Substitutions in an antibody Fv modelled against a cupin domain protein

The target was a cupin domain protein from Alphaproteobacteria, possibly one domain of the full protein: MKGFADDIEKLTEENDNFREVLYTGKSIQLVLMALKPGEEIGEEVHDDRDQFFRFETGSGEVWIDDVANQVKADDGVIVPAGAKHNVINTGSEPLRLYTIYGPPEHVEGTVHKTKAEADASHEHFDGRTTE

The starting Fv, with its heavy chain (HC) and light chain (LC) each numbered sequentially: VH: EVQLVESGGGLVQPGGSLRLSCVASGFTFDDYNMNWVRQAPGKGLEWLSYITNDGDVTYYADSVKGRFTISRDNAKNSMYLQMNSLRAEDTAVYYCVRSGPPNLPGGAERALASWGQGTLVTVSS VL: DIVMTQSPLSLPVTPGEPASISCRSSQSLQRSEFNLLDWYLQKPGQSPQLLIYLASNRFSGVPDRFSGSGSGTDFTLKISRVEAEDVGVYYCMQTYYLLTFGQGTRLEIK

Co-folded model of the target and the binder:
Amino acid sequence: MKGFADDIEKLTEENDNFREVLYTGKSIQLVLMALKPGEEIGEEVHDDRDQFFRFETGSGEVWIDDVANQVKADDGVIVPAGAKHNVINTGSEPLRLYTIYGPPEHVEGTVHKTKAEADASHEHFDGRTTE
Amino acid sequence: EVQLVESGGGLVQPGGSLRLSCVASGFTFDDYNMNWVRQAPGKGLEWLSYITNDGDVTYYADSVKGRFTISRDNAKNSMYLQMNSLRAEDTAVYYCVRSGPPNLPGGAERALASWGQGTLVTVSS
Amino acid sequence: DIVMTQSPLSLPVTPGEPASISCRSSQSLQRSEFNLLDWYLQKPGQSPQLLIYLASNRFSGVPDRFSGSGSGTDFTLKISRVEAEDVGVYYCMQTYYLLTFGQGTRLEIK
Repeated sequence: MKGFADDIEKLTEENDNFREVLYTGKSIQLVLMALKPGEEIGEEVHDDRDQFFRFETGSGEVWIDDVANQVKADDGVIVPAGAKHNVINTGSEPLRLYTIYGPPEHVEGTVHKTKAEADASHEHFDGRTTE
Repeated sequence: EVQLVESGGGLVQPGGSLRLSCVASGFTFDDYNMNWVRQAPGKGLEWLSYITNDGDVTYYADSVKGRFTISRDNAKNSMYLQMNSLRAEDTAVYYCVRSGPPNLPGGAERALASWGQGTLVTVSS
Repeated sequence: DIVMTQSPLSLPVTPGEPASISCRSSQSLQRSEFNLLDWYLQKPGQSPQLLIYLASNRFSGVPDRFSGSGSGTDFTLKISRVEAEDVGVYYCMQTYYLLTFGQGTRLEIK
């Protein structure tokens, strides 16, 4: 198996897709995200997984159980399983981040170019890993 | 008692620069986000800028983005507004404003809870 | 940009009577169960003061004759019995994306 070893900061900074799955392991999944100014991931709860976020550009908020947490480049956030959360670009530049789900949430290789495409999608992790 | 005292206002020519200061007392300054709000003579309120309690994140209204810079020095209990490329429409009273208490649900801390007396900036040739 | 529209712009009232001020936003201000809309009063010659936050919560020291209501795009500030000290300009402000004031409603005693 090759695994994944790359400059995640650079990949995140260059990403313009709303969501792009980079690597799907058995227990964790690495995903790039980018939000336009005023855009949000959307309120959700993941009962069965923790989610880590690392922000590389821009500024915004992560709401966890209705409390807003300000974020900017180099900040990290953990949303534990069962917590209601949302990620909101409150700034005027793209908010670029990578996120790690534990366990995987999305189908291996998924790319959503826009939030509208992501919202229209009904894909969910089907057990297929990158390797 | 919460006190916010603005200074640095005055007469300035178009294209000029001015730096406003706000000195805070009566509360733990670095627990609170801070704002600048202005009011042109005879006009309504316009929010301009916001800075987080630690100074790490700033936001600007489109009308001043690229020309104005908010900053703070928590060791001096002070907030600043650097205003460059001033225009006649920037003529206003400028208010230093403290946000609400931290860590409230629903983003309640964004409320503009405590206001200074304001300092007048006049941009005239 | 979120546009905030107040009505009426001028509101003459008789002391002791109720008053109602409307604020409408160009998009929903609801995030989760919260409506991100505040109300302010600027009395003549004074700095503005916070009255209501998150659409319906009275700020500390605000008399209970002031109440806020509404959700989504439509919000109302009510004064159950107007008093002489209530004269001034009332502003709504959204906090959903940045901060934007309405144009103001001038309340006057007639």

All structures here were computed, and every change in binding reflects how a predictive model rated that variant's interface, so nothing was measured.

The first variant, LC p.Arg31Asn in CDR-L1, ranked far lower than the starting design, which served as the baseline. LC Arg31 had formed a salt bridge with target Glu40 while lying against target Trp63 and Ile88. With asparagine there, the model could not place the antibody reliably, leaving no new contacts to inspect. Arginine offers a positive tip on a long, partly nonpolar stem, and the short, neutral asparagine probably replaced neither the charge nor the packing.

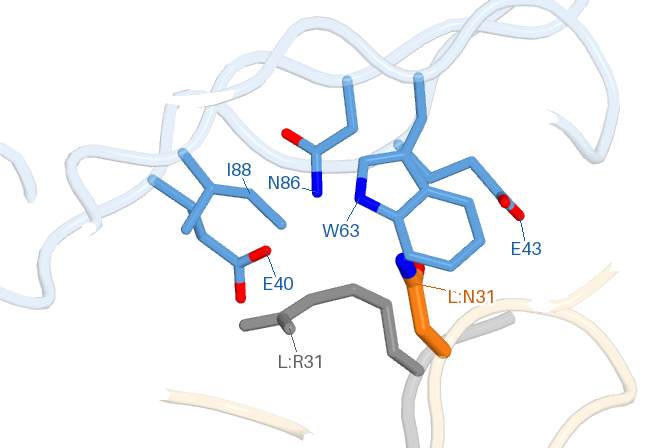
LC p.Arg31Asn with target Glu40, Glu43, Trp63, Asn86 and Ile88, showing the old side chain in gray, the new one in orange and the target's residues in blue. Here and below, any dashes link polar atoms that lie close in one sampled model; a bond that most other predictions lack is treated as absent in the text.

HC p.Gly107Leu, in CDR-H3, was predicted to be severely damaging. The glycine had only grazed target Trp63 and Asp66, and the leucine variant yielded no trustworthy docked structure. Its neighbor, HC Gly106, made a backbone-to-backbone hydrogen bond with target Asp66, so this stretch of loop ran very close to the target. A bulky side chain may have lacked room, or the loop may have needed a backbone shape that comes easily only to glycine.

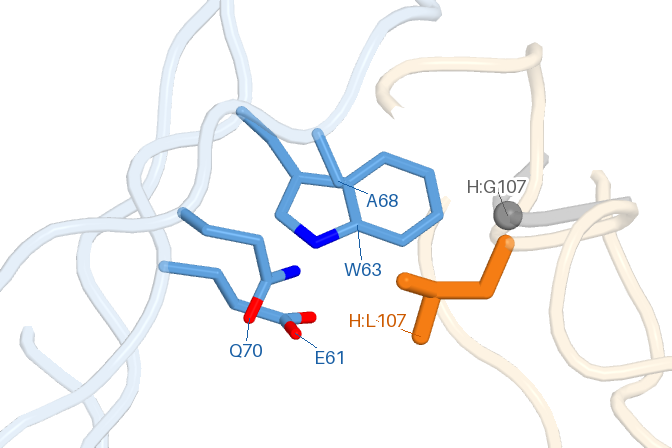
HC p.Gly107Leu shown with target Glu61, Trp63, Ala68 and Gln70.

In CDR-H2, HC p.Asp56Lys underperformed the baseline in silico. The aspartate had rested against target Lys72. The lysine kept that packing and added a hydrogen bond to the same residue involving the backbone, but it also put a positive side chain beside another positive side chain. Giving up the complementary charge plausibly cost more than the new bond returned.

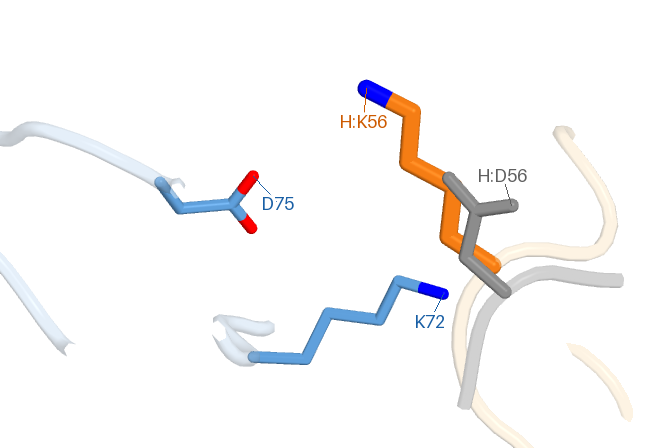
HC p.Asp56Lys shown with target Lys72 and Asp75.

HC p.Arg110Lys, in CDR-H3, was predicted to be tolerated, ranking about level with the baseline. Arginine had made a salt bridge with target Glu61, and lysine made it too. This suggested that a positive charge on a long, flexible side chain mattered more here than the particular shape of arginine's guanidinium group. With no gain from the substitution, the baseline kept its arginine.

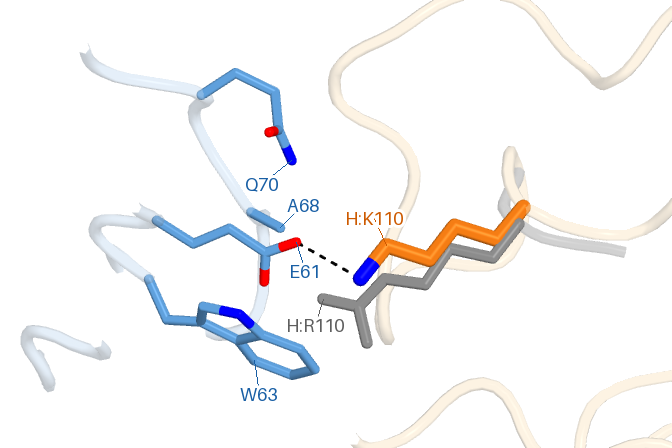
HC p.Arg110Lys shown with target Glu61, Trp63, Ala68 and Gln70.

The variant carrying HC p.Asp56Val ranked far below the baseline. Where aspartate had lain against target Lys72, valine left the model without a dependable binding arrangement. Both replacements at this position removed a negative charge near that lysine, which may explain why both fell. Valine's still poorer showing could not be traced to any contact, although a nonpolar, beta-branched residue can be an awkward fit in a loop turn.

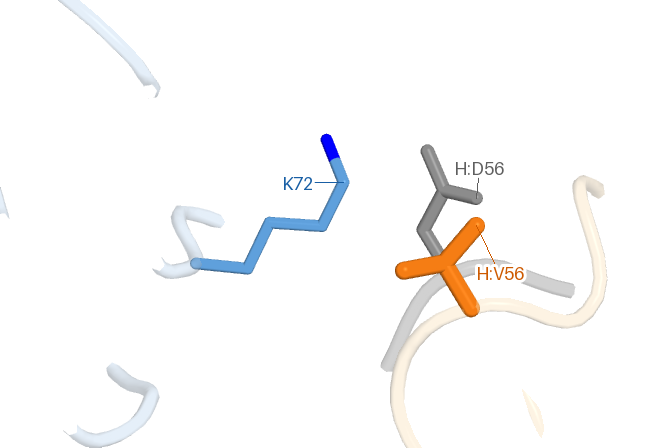
HC p.Asp56Val shown with target Lys72.

HC p.Thr52Ile, also in CDR-H2, outperformed the baseline in silico. Threonine had packed against target Gln70, on a strand, and isoleucine did the same. The substitution preserved the beta branch while trading a hydroxyl for more hydrocarbon, which may have covered the glutamine side chain more snugly. Elsewhere, HC Val57 came to rest on target Ser59, and HC Glu109 now lay near the like-charged target Glu61, a drawback that was apparently outweighed. This variant became the baseline.

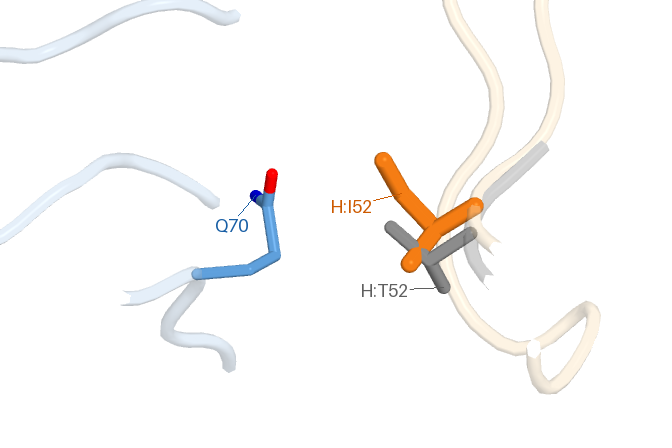
HC p.Thr52Ile shown with target Gln70.

Against that baseline, HC p.Gly107Glu ranked much lower. The glutamate packed on target Trp63, which glycine had hardly reached, but it brought its negative charge close to target Glu61. LC Leu36 lost its own contact with target Trp63, and HC Glu109 was no longer near target Glu61. Repulsion probably contributed, yet the uncharged leucine had also fared badly here, so the simplest common explanation was that this position could not accommodate a large side chain.

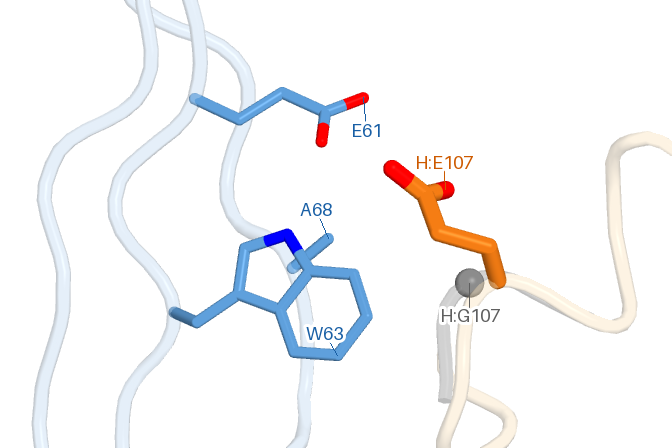
HC p.Gly107Glu shown with target Glu61, Trp63 and Ala68.

The next variant combined HC p.Leu104Gln in CDR-H3 with LC p.Phe59Ala in CDR-L2, and the pair was predicted to be advantageous. HC Leu104 had brushed target Asp66 and Val67, while the glutamine brushed only target Asp66. LC position 59 had no persistent contact with the target as either phenylalanine or alanine. The contacts therefore did not explain the gain, and neither substitution could be credited alone. Both were carried into the new baseline.

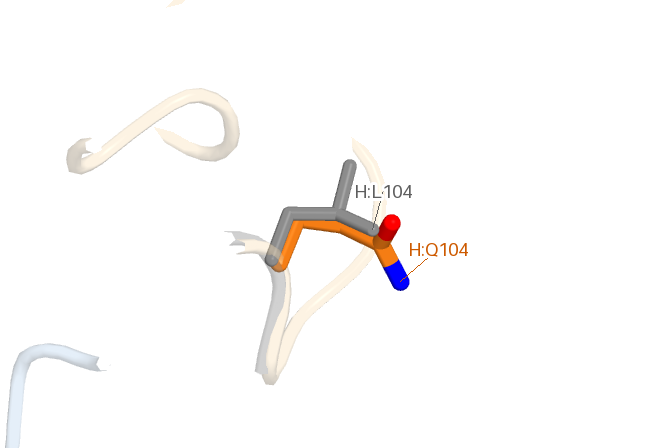
HC p.Leu104Gln, with no target residue near enough to be drawn.

HC p.Gln104Asp then underperformed in silico, so the glutamine stayed. Each residue made only glancing contact with target Asp66. Charges act over longer distances than packing does, and an added carboxylate near that aspartate may have been unfavorable in a way that neutral leucine and glutamine were not. The contacts themselves showed no real difference.

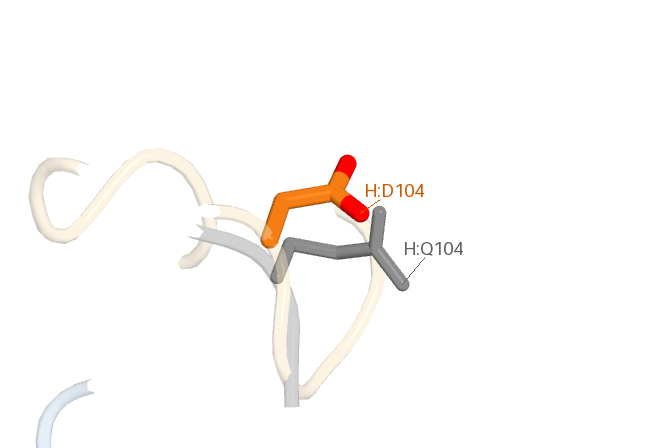
HC p.Gln104Asp, with no target residue lying within drawing range.

With HC p.Arg110Leu, the design ranked far lower than the baseline. The salt bridge to target Glu61 disappeared, leucine scarcely reached that residue, and HC Glu109 also ceased to lie near it. Lysine had earlier kept both the bridge and the ranking, so the two substitutions together pointed to the positive charge as the important feature at HC position 110.

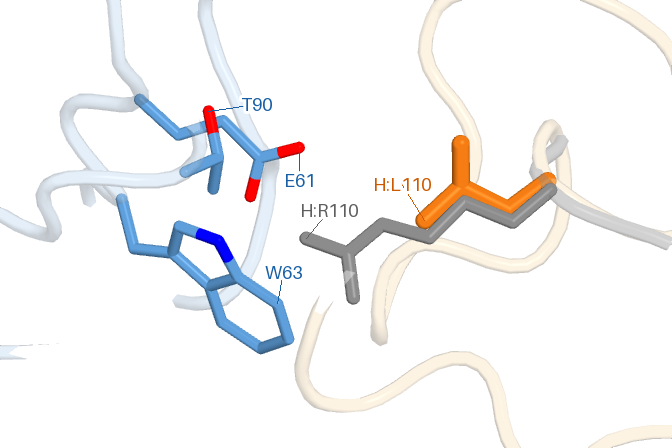
HC p.Arg110Leu shown with target Glu61, Trp63 and Thr90.

LC p.Leu98Phe, in CDR-L3, ranked higher than the baseline and replaced it. Leucine had made only fleeting contact with target Thr90, whereas phenylalanine packed against target Gly91 in the same loop. Glycine leaves its backbone exposed, offering a surface on which a flat ring can lie. HC Tyr59 also gained a hydrogen bond to target Ser59, and LC Tyr97 gained packing on target Pro37. The larger ring may thus have helped to seat the surrounding residues as well as adding its own contact.

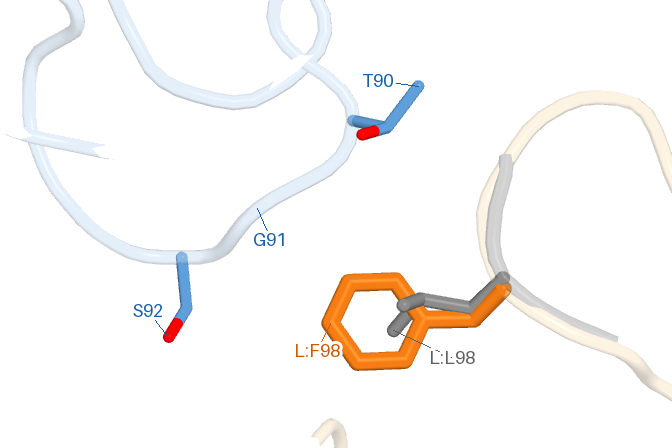
LC p.Leu98Phe shown with target Thr90, Gly91 and Ser92.

Introduced together in CDR-L1, LC p.Ser32Leu and LC p.Glu33Ala were predicted to be strongly damaging. LC Ser32 had hydrogen bonded to target Glu43, Asp66 and Lys84, and LC Glu33 had formed a salt bridge with target Lys84 despite sitting near target Asp66. The leucine merely packed against target Glu43, Trp63 and Lys84, and the alanine held no lasting contact. LC Phe34 picked up packing on target Trp63. On the other chain, HC Asp54 took over the salt bridge to target Lys72 that HC Asp56 made in the baseline, and HC Tyr59 lost its hydrogen bond to target Gln70. Nonpolar packing seemed a poor exchange for polar partners on this charged patch, although the loss could not be divided between the two substitutions.

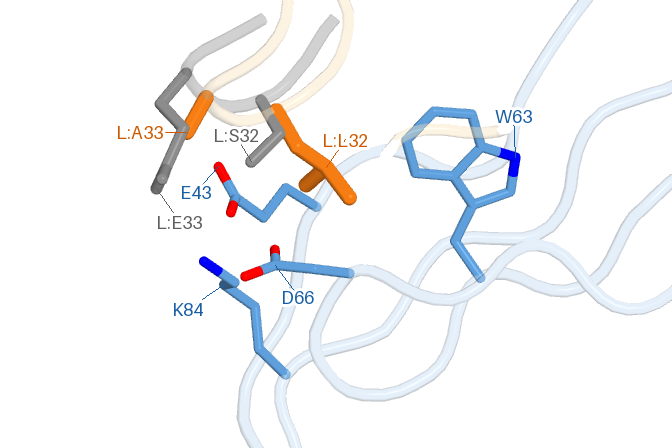
LC p.Ser32Leu and LC p.Glu33Ala shown with target Glu43, Trp63, Asp66 and Lys84.

In the same loop, LC p.Phe34Ile underperformed the baseline in silico. Phenylalanine had lain against target Asp66, and isoleucine touched both that residue and target Trp63. LC Ser32 also came against target Trp63 but lost its hydrogen bond to target Lys84, and HC Tyr59 lost its bond to target Gln70. A new salt bridge from HC Asp54 to target Lys72, and the separation of LC Glu33 from target Asp66, did not compensate. The flat ring may have held CDR-L1 in a better position for hydrogen bonding than the branched side chain did.

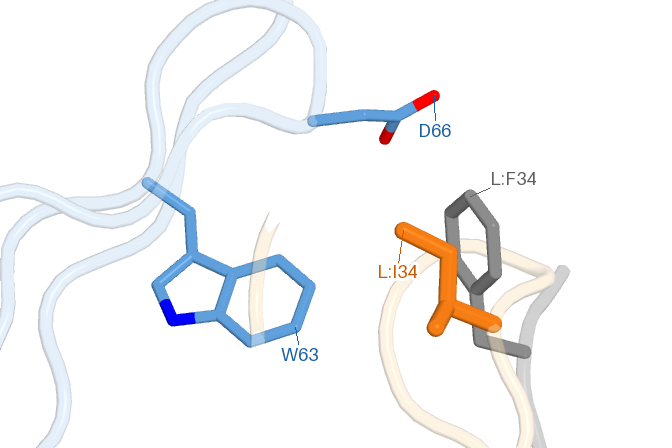
LC p.Phe34Ile shown with target Trp63 and Asp66.

HC p.Tyr59Phe, in CDR-H2, ranked lower than the baseline. The tyrosine had hydrogen bonded to target Ser59, Gln70 and Thr90 and packed on target Thr90 and Gly91. Phenylalanine retained only the packing on target Gly91. Because the two side chains differ by just a hydroxyl, the comparison suggested that this group tied the ring into the polar surface where the target's strands met the adjoining loop.

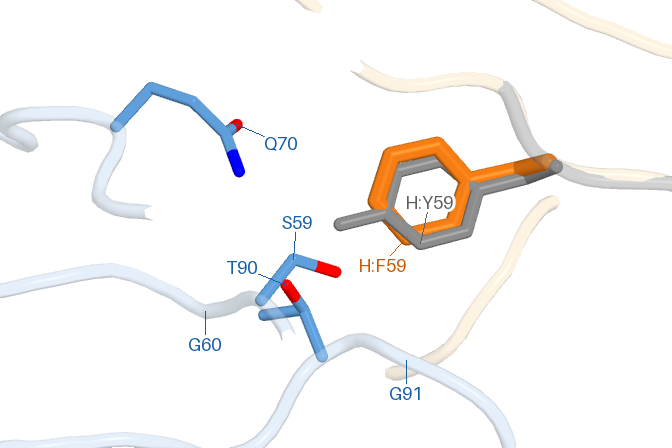
HC p.Tyr59Phe shown with target Ser59, Gly60, Gln70, Thr90 and Gly91.

For LC p.Tyr96Asp, in CDR-L3, the prediction was heavily damaging. Tyrosine had donated a hydrogen bond to target Glu40, and aspartate kept no stable contact with the target. It was probably too short to span the gap, and its carboxylate would in any case be a poor partner for a glutamate.

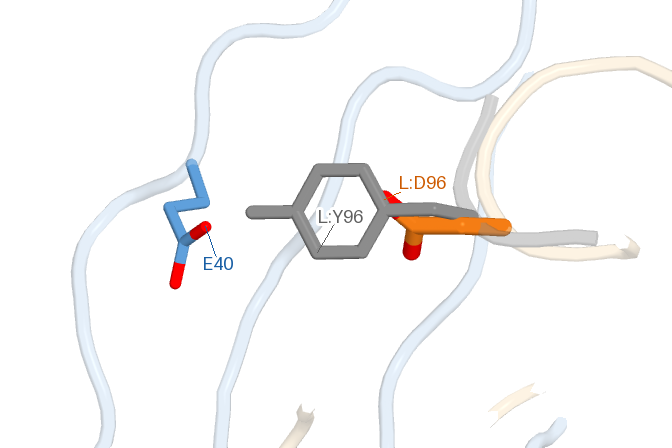
LC p.Tyr96Asp shown with target Glu40.

The best design overall carried HC p.Thr52Ile, HC p.Leu104Gln, LC p.Phe59Ala and LC p.Leu98Phe. It ranked far higher than the starting Fv, and its interface was predicted with confidence.

Its sequence was: VH: EVQLVESGGGLVQPGGSLRLSCVASGFTFDDYNMNWVRQAPGKGLEWLSYIINDGDVTYYADSVKGRFTISRDNAKNSMYLQMNSLRAEDTAVYYCVRSGPPNQPGGAERALASWGQGTLVTVSS VL: DIVMTQSPLSLPVTPGEPASISCRSSQSLQRSEFNLLDWYLQKPGQSPQLLIYLASNRASGVPDRFSGSGSGTDFTLKISRVEAEDVGVYYCMQTYYFLTFGQGTRLEIK

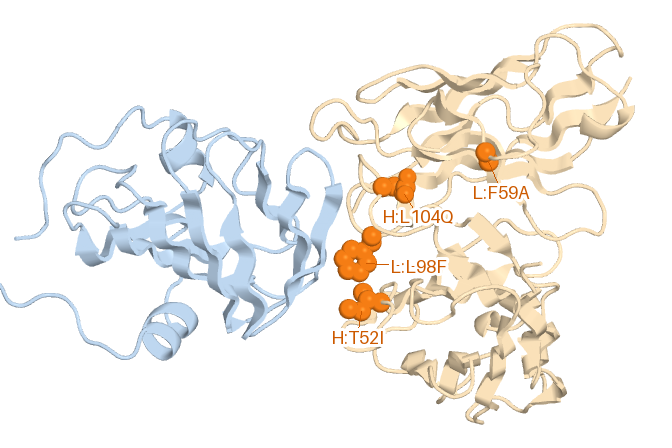
The whole final complex, with the target in pale blue, the binder in pale orange and the side chains that differ from the start as orange spheres.

Taken together, the predictions favored a binder that met this target's charges with complementary partners. Target Glu40 was best served by the long, positive LC Arg31, which also covered target Trp63 and Ile88, and by the hydrogen bond donor LC Tyr96. Target Glu61 called for arginine or lysine at HC position 110, and target Lys72 for the acidic HC Asp56. The patch of target Glu43, Asp66 and Lys84 favored the polar pair LC Ser32 and Glu33, with an aromatic ring beside them at LC position 34. CDR-H3 did best with glycine at HC position 107, next to its backbone bond with target Asp66.

Added nonpolar bulk was favored at HC Ile52, against target Gln70, and at LC Phe98, against target Gly91, while the neighboring polar surface preferred HC Tyr59 with its hydroxyl intact. The predictions argued against large side chains at HC position 107, new acidic residues near target Glu40, Glu61 or Asp66, a positive charge facing target Lys72, and any exchange of an established salt bridge or hydrogen bond for nonpolar contact alone.